# Designing a minibinder against an Imm32 family immunity protein

The target is an Imm32 family immunity protein from Actinomycetes, possibly a single domain of it, and the binder is a 76-residue miniprotein. All structures and outcomes here are model predictions, untested by experiment.

Target sequence: MKVLRGTEYRELEISGSRAELQALGQALQSGEGQIDVPKDPNPEPYDSSLSRIDFRVTSGKITMSTTGETLKIQGAQEFFAVLADHIESFGAEADLDSHIHIDYFPGHDYLTEGSESLVLCFDKATQAAPDESRTA

Starting binder: QSYELEYRLNKLLTAKDRHRLQELAEEIYEEGGDPVYLEYEDYDSSNGDASATVKVEADEEVIDEFVKLLEEIENQ

Computed backbone of the complex, before any changes:
């Protein structure tokens, strides 16, 4: 699972296998935790690869931000549950070619104005091996 | 009156394109309009087919601004 960041538009990409994205969604349900992720030496078209996701329960809607090489996610538990559901459902059910965007707009149900944009997609390298649950 | 537009493009949106849509929504809100809702989904098929869907929920009065911007983005 990788986390890439573009500085110009403050855009985050999280990519991984179905299992990795489902696990991320399940971890976010608790609202407290940290996940180390491998750095990609070739982050293009993004500017950098992050190495860690930190998430903690606070108050208010979800804010996604970057400090150093860490993606920080914070907000109230009820909003973590919404974000976690979207990520878990995407990992479980989405088409492998699909990208979903979780971007702020005024009046957003669970994101704050300062939150960085997020795109979820699948890592093509993890798609090389056959998935036995799908071939059965 | 709130109106829901679902606009499909035969290409992917760039981060710049989404930023332009977001800026328009923010400008409307800052000028005293009602909130504008934006949702995005992209498909990038291994067959080379690419598409994006933008869902806009806004007052009927401002929907035309989003249509014009989406048409501009589509024709780039």
């Amino acid at each position: 699972m990788k986390v890439l960041r573009g500085t110009e538009y403050r855009e985050l990409e999280i990519s991984g296998s179905r299992a990795e994205l489902q696990a991320l969604g399940q971890a976010l349900q608790s609202g407290e935790g940290q996940i180390d992720v491998p750095k990609d030496p070739n982050p293009e078209p993004y500017d950098s690869s992050l190495s860690r996701i930190d998430f903690r329960v606070t108050s208010g809607k979800i804010t996604m931000s970057t400090t150093g090489e860490t993606l920080k996610i914070q907000g109230a538990q009820e909003f973590f549950a919404v974000l976690a559901d979207h990520i878990e459902s995407f990992g479980a059910e989405a088409d492998l070619d699909s990208h979903i965007h979780i971007d702020y707009f005024p009046g957003h149900d669970y994101l704050t104005e300062g939150s960085e944009s997020l795109v979820l997609c699948f890592d093509k390298a993890t798609q090389a091996a056959p998935d036995e649950s799908r071939t059965a | 009156q709130s109106y829901e537009l679902e606009y499909r493009l035969n290409k992917l949106l760039t981060a710049k394109d989404r930023h332009r849509l977001q800026e328009l929504a923010e400008e409307i809100y800052e000028e005293g309009g009602d909130p504008v809702y934006l949702e995005y989904e992209d498909y990038d098929s291994s067959n080379g087919d690419a598409s994006a869907t933008v869902k806009v929920e806004a007052d009927e009065e401002v929907i035309d601004e989003f249509v014009k911007l989406l048409e501009e983005i589509e024709n780039q």

The starting design sits on the target through its first helix and second strand. On the helix, A15, K16 and H19 rest against target Y9, while R18 forms salt bridges with target E11 and D103 and a hydrogen bond to H101. Binder Q22 hydrogen-bonds to the backbone of target Y104 and touches F105. Binder E26 and Y29 lie on target P106, with E26 close to the similarly charged target E113.

On the strand, Y37 and L38 meet target F105, Y40 covers target H101 and D103, and Y43 touches target D95 and S98. Binder D42 and D44 pair backbone to backbone with target H99 and D97, respectively, and D42 also hydrogen-bonds to target H101.

Each variant is built on the current lead, the best design so far, and compared with it.

## 1. L38H and D42S

According to the prediction, L38H with D42S makes the binder far worse at holding the target. No reliable pose emerges, so the new contacts are unknown. The strand gives up both a hydrophobic side chain against target F105 and a carboxylate beside target H99 and H101. Either loss could be responsible, and the starting design remains the lead.

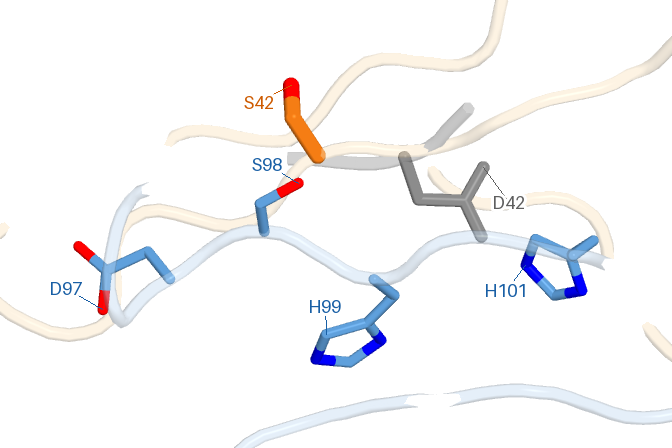
D42S, overlaid on the earlier design's pose near target D97, S98, H99 and H101, with the old side chain gray, the new one orange and target residues blue. Here and below, any dashes link polar atoms that lie close in one sampled model; the description keeps to bonds found in a majority of the models.

## 2. Y40F and D44G

Judged against the current lead, Y40F with D44G leaves predicted binding about the same. Without its hydroxyl, the ring at strand position 40 still lies on target H101 but leaves D103. Glycine at 44 keeps the backbone pairing with target D97, which needs no side chain. Binder R18 and Q22 lose their hydrogen bonds to the target, apparently at little net cost. Neither change is kept.

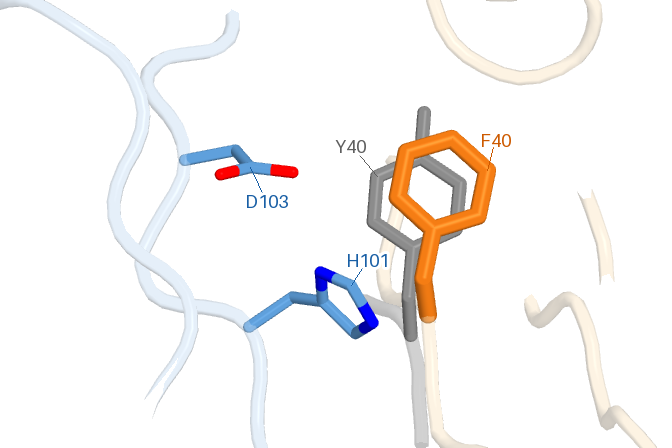
Y40F beside target H101 and D103.

## 3. Y37G

Predicted affinity rises with Y37G. The tyrosine on the binder's strand lay against target F105, whereas glycine hardly reaches it. Elsewhere, binder Y43 gains a hydrogen bond to target D97 and binder R18 loses one to target H101. Perhaps removing the ring lets the strand settle better, but the contacts offer no clear explanation. Y37G is carried forward.

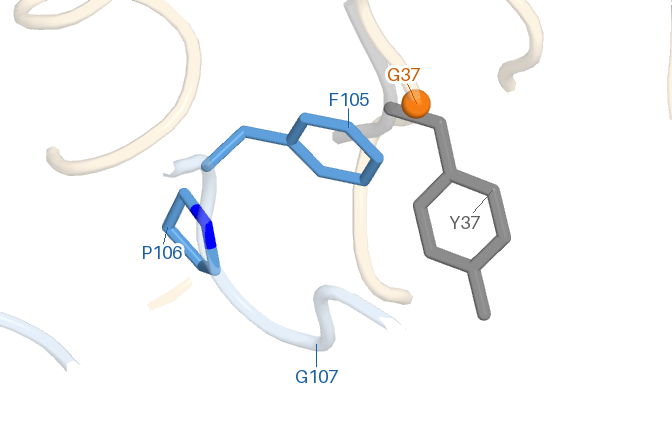
Y37G near target F105, P106 and G107.

## 4. R18S and V36I

The model finds the binder no better or worse at holding the target with R18S and V36I. Serine on the helix is too short and lacks the charge to keep arginine's salt bridge to target E11, while strand position 36 stays marginal near target P106. New hydrogen bonds, from binder Q22 to target S117 and binder Y40 to target D103, may compensate. The lead is unchanged.

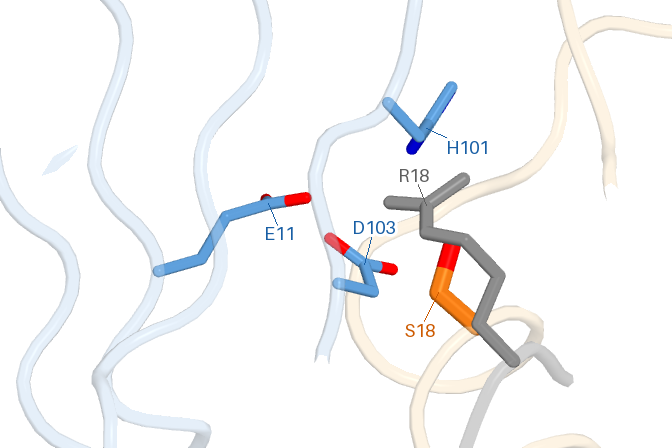
R18S with target E11, H101 and D103.

## 5. Q22V

Compared with the current lead, Q22V confers weaker predicted binding. Glutamine reached from the helix to hydrogen-bond with the backbone of target Y104 and touch F105, and valine only grazes both. Binder Y40 also loses its backbone pairing with target H101. A purely hydrophobic side chain that makes so little contact may be a poor substitute here. Q22 stays.

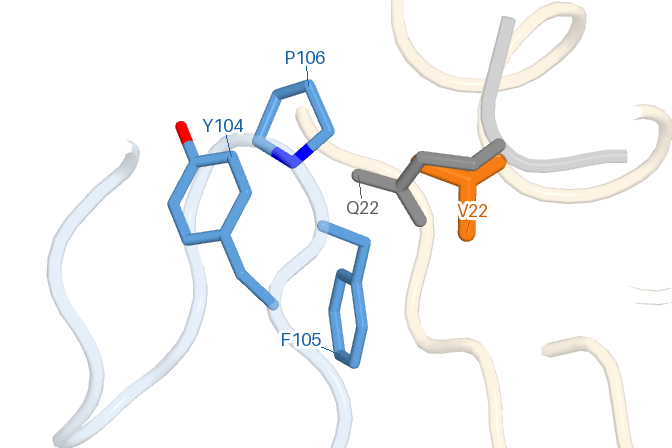
Q22V facing target Y104, F105 and P106.

## 6. P35V and Y43K

Modelled affinity goes up with P35V and Y43K. On the strand, lysine trades tyrosine's contacts with target D97 for a salt bridge to target D95, a natural match for this acidic loop. Valine in the binder's loop only brushes target F105 and P106. Binder R18 regains its hydrogen bond to target H101, and binder S45 adds one to target D97. The salt bridge is an appealing explanation, but the changes are not separated. Both join the lead.

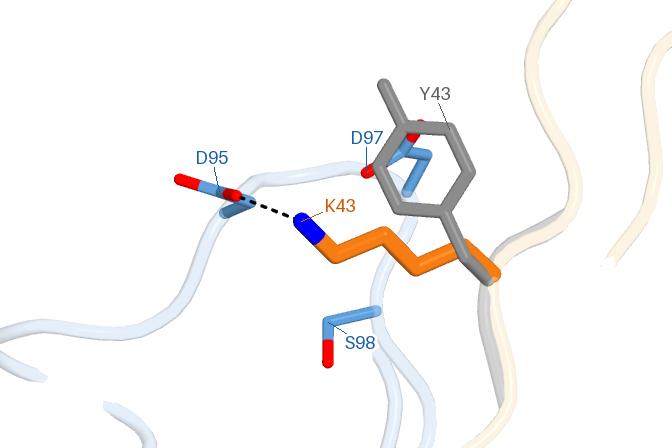
Y43K beside target D95, D97 and S98.

## 7. D42T and D44K

By the prediction, D42T with D44K gives the binder a much poorer hold on the target. Both strand positions keep their backbone pairing, and threonine still hydrogen-bonds to target H101. Binder S45 loses its bond to target D97, which seems too little to explain the drop. Two negative charges disappear together, so neither can be singled out, and the variant is discarded.

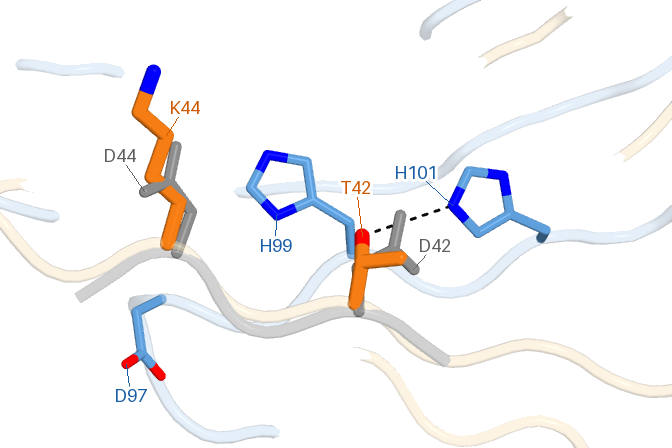
D42T and D44K along target D97, H99 and H101.

## 8. L13I and E26R

Against the current lead, L13I with E26R improves predicted binding. Arginine keeps the helix's contact with target P106 and replaces a likely repulsion from target E113 with a salt bridge. Isoleucine in the binder's loop just reaches target H101, and binder Q22 gains a hydrogen bond to target D103. Charge reversal is the more obvious explanation, though L13I may contribute. Both are carried forward.

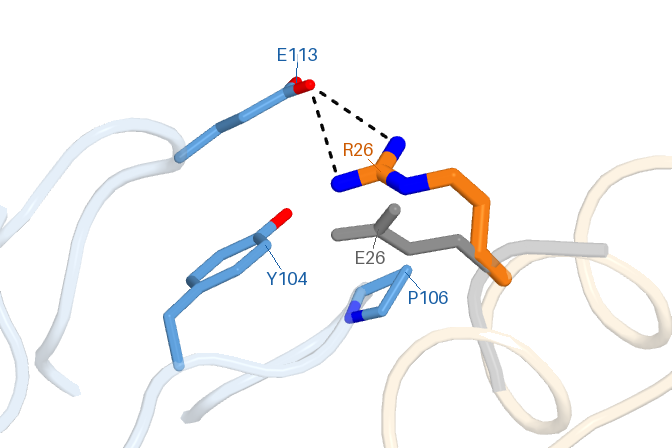
E26R near target Y104, P106 and E113.

## 9. D42T

Predicted affinity falls sharply with D42T alone. Threonine preserves the hydrogen bonds to target H99 and H101 but no longer nestles against H101, and neighboring binder E41 loses contact with target I100. Aspartate's negative charge may suit the two histidines, while a side chain that branches close to the backbone may fit awkwardly. D42 stays.

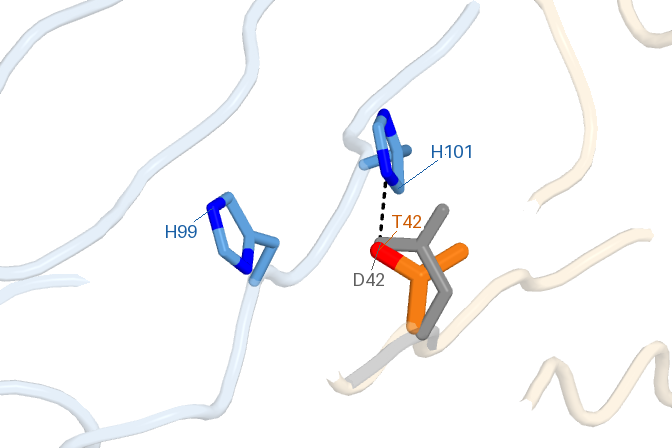
D42T beside target H99 and H101.

## 10. Y29E and E60A

With Y29E and E60A, the binder is predicted to hold the target less well. Position 60, on the second helix, makes no lasting contact either way. Glutamate at 29 still touches target P106, but lacks the aromatic face that typically suits proline. The salt bridge from binder R26 to target E113 also disappears, perhaps because the new acid competes for the arginine. Neither change is kept.

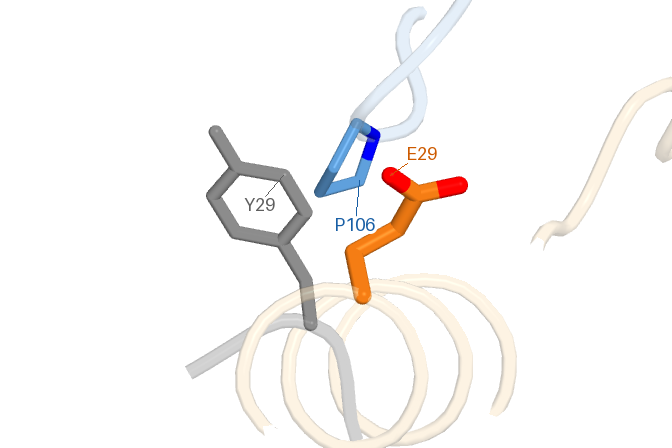
Y29E against target P106.

## 11. D44K

Relative to the current lead, D44K makes essentially no difference to predicted binding. The backbone pairing with target D97 fades to a faint contact, so this end of the binder's strand seems forgiving. Together with variant 9, this points to D42T as the main liability in variant 7. The lead keeps D44.

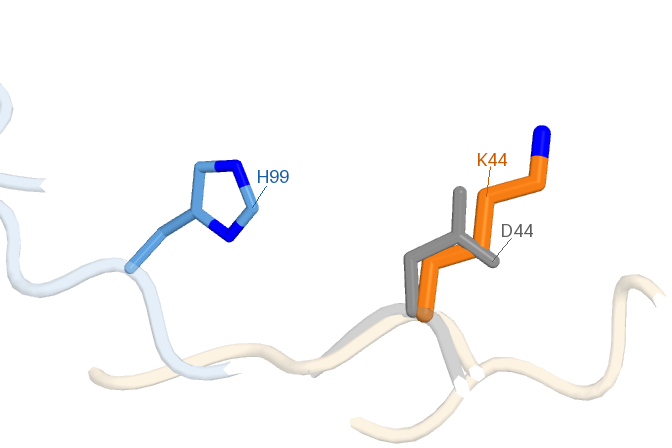
D44K near target H99.

## 12. I13Y

Computed affinity drops steeply with I13Y. Isoleucine in this binder loop only skimmed target H101, tyrosine makes no lasting contact, and binder S45 gains a hydrogen bond to target D97. These small shifts do not explain the result. The larger ring might disturb the binder's own packing. I13 stays.

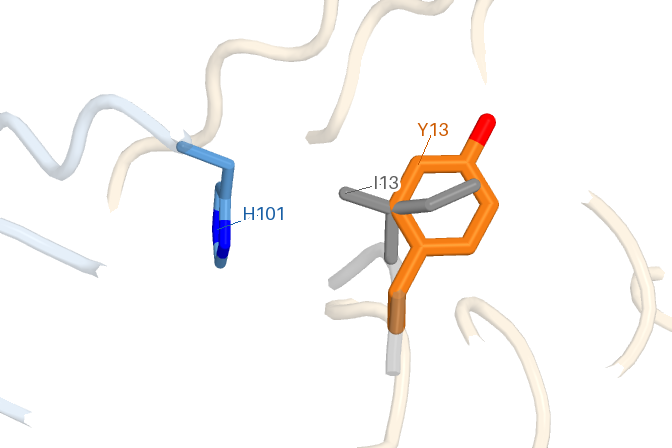
I13Y near target H101.

## 13. L38Q and E41V

According to the prediction, L38Q with E41V greatly weakens the binder's hold. Glutamine still meets target F105, but brings a polar amide to a hydrophobic ring, and binder V35 loses its contact there. Further along the strand, valine keeps the contact with target I100 but cannot supply glutamate's hydrogen bond to target S98. Either change could be costly, and both are dropped.

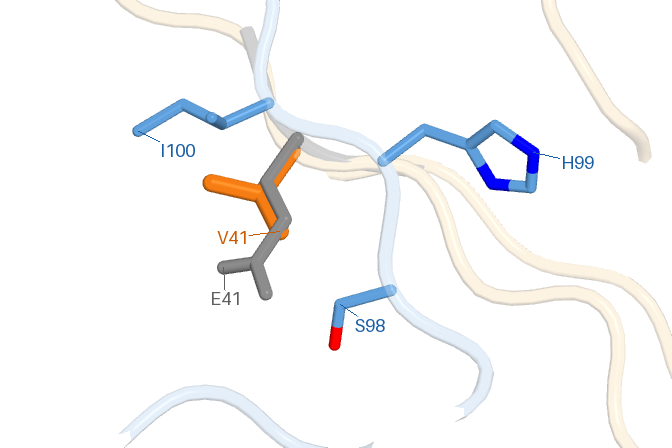
E41V alongside target S98, H99 and I100.

## 14. V35L and D44Y

Judged against the current lead, V35L with D44Y confers far weaker predicted binding. Leucine in the loop touches target F105 as valine did. Tyrosine on the strand keeps the backbone pairing with target D97 and adds contact with H99, while binder Q22 stops resting on target D103. The contacts do not account for so large a loss, although extra bulk at either site might. The lead stands.

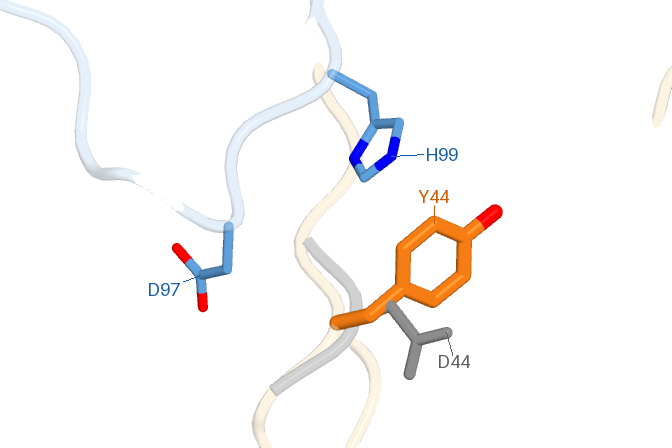
D44Y beside target D97 and H99.

## 15. L38E

Predicted affinity is far lower with L38E. Glutamate still touches target F105, but further along the strand Y40 loses contact with target D103 and E41 with target I100. Placing a charge against a phenyl ring is probably costly. Histidine and glutamine at 38 also appeared in much poorer variants, consistent with a preference for a hydrophobic side chain. L38 stays.

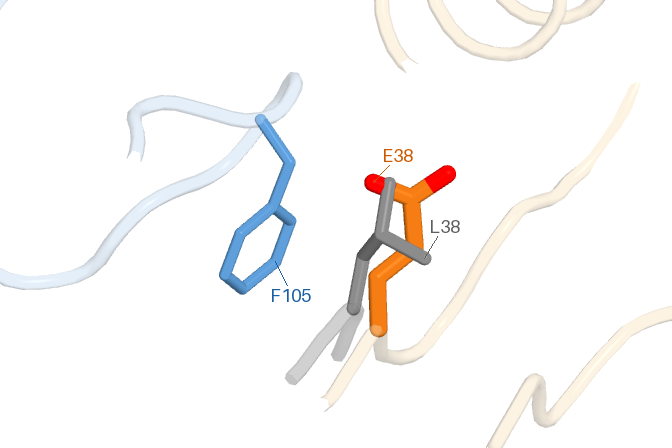
L38E against target F105.

## 16. H19M and R26N

The binder's modelled hold on the target weakens with H19M and R26N. Both helix positions keep their packing partners, target Y9 and P106 respectively, but the short, neutral asparagine cannot form the salt bridge to target E113. That loss fits the reading of variant 8, although methionine may share the blame. Neither change is kept.

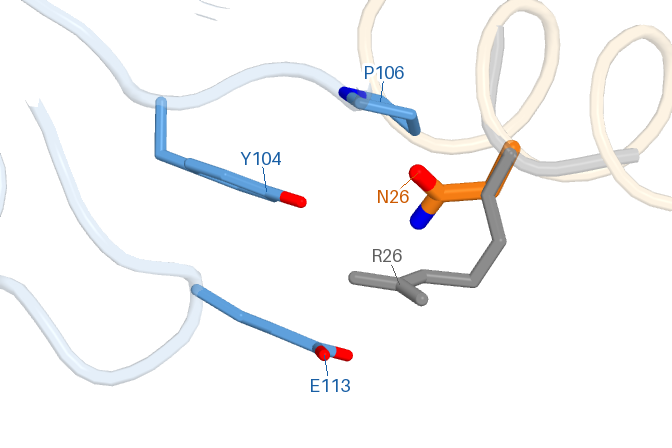
R26N near target Y104, P106 and E113.

## 17. Q22T

Compared with the current lead, Q22T confers stronger predicted binding. This helix position gives up glutamine's hydrogen bond and packing with target D103 and instead settles against F105. The similarly shaped valine hardly reached F105 in an earlier lead, so threonine's hydroxyl or the changed surroundings may make the difference. Evidently a hydrogen bond to the target is not required here. Q22T is carried forward.

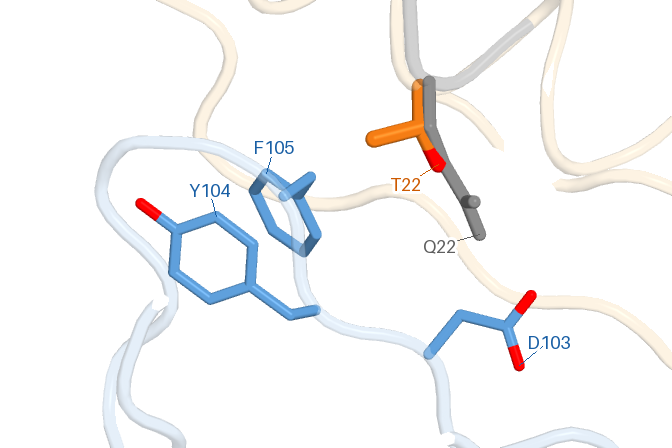
Q22T facing target D103, Y104 and F105.

## 18. T22I and D42H

Modelled affinity is much lower with T22I and D42H. Isoleucine on the helix touches target D103 as well as F105, and histidine on the strand both packs against and hydrogen-bonds to target H99 and H101. Binder E41 loses its bond to target S98. The added contacts may be poorly matched, with hydrocarbon beside an acid and a third histidine replacing a carboxylate. The effects cannot be separated, and both changes are dropped.

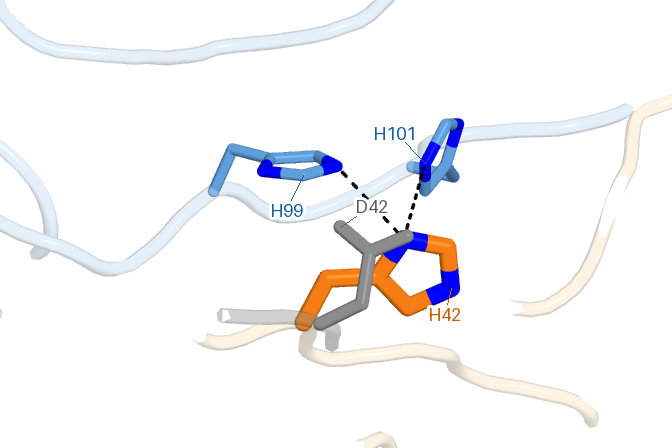
D42H beside target H99 and H101.

## 19. D42T

According to the prediction, D42T makes this lead worse at holding the target. Threonine keeps the strand's backbone pairing with target H99 and the hydrogen bond to H101, but loses a second bond to H99 and the packing on H101. The penalty is milder than in variant 9, yet again suggests that aspartate's charge or shape matters. D42 stays.

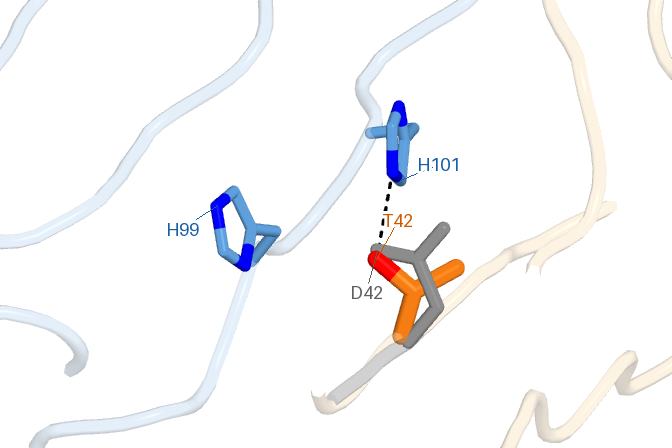
D42T with target H99 and H101.

## The final design

The best design is variant 17, which carries L13I, Q22T, E26R, P35V, Y37G and Y43K. It is predicted to bind far better than the starting design, and its interface is modelled with confidence.

Final binder: QSYELEYRLNKLITAKDRHRLTELAREIYEEGGDVVGLEYEDKDSSNGDASATVKVEADEEVIDEFVKLLEEIENQ

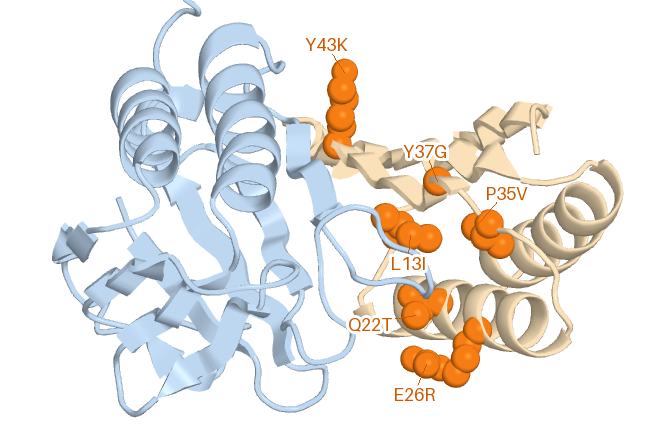
The final complex, with the target pale blue, the binder pale orange and side chains that differ from the start shown as orange spheres.

## What this target wants from a binder

The predictions favor a binder strand that pairs with the target's backbone at H99 and H101, through binder positions 42 and 40. Aspartate is preferred at 42, as every variant replacing it fares worse, even when hydrogen bonds survive. Beside it, the favored design has an aromatic ring at 40 over target H101, and glutamate at 41 meeting target S98 and I100.

Around target F105, the predictions favor leucine at binder position 38 and threonine at 22, with valine at 35 also in contact and glycine in place of tyrosine at 37. Binder Y29 covers target P106, while A15, K16 and H19 cover target Y9.

The target's acidic residues appear to suit positive partners, with binder R26 meeting E113 and binder K43 meeting D95, though each was introduced alongside another change. Binder R18 bridges target E11 and D103, but seems more replaceable, as does binder D44.

The predictions argue against polar or charged side chains at binder position 38, threonine at 42, valine at 22, tyrosine at 13 and probably an acid facing target E113. Throughout, they favor well-matched chemistry over simply adding contacts.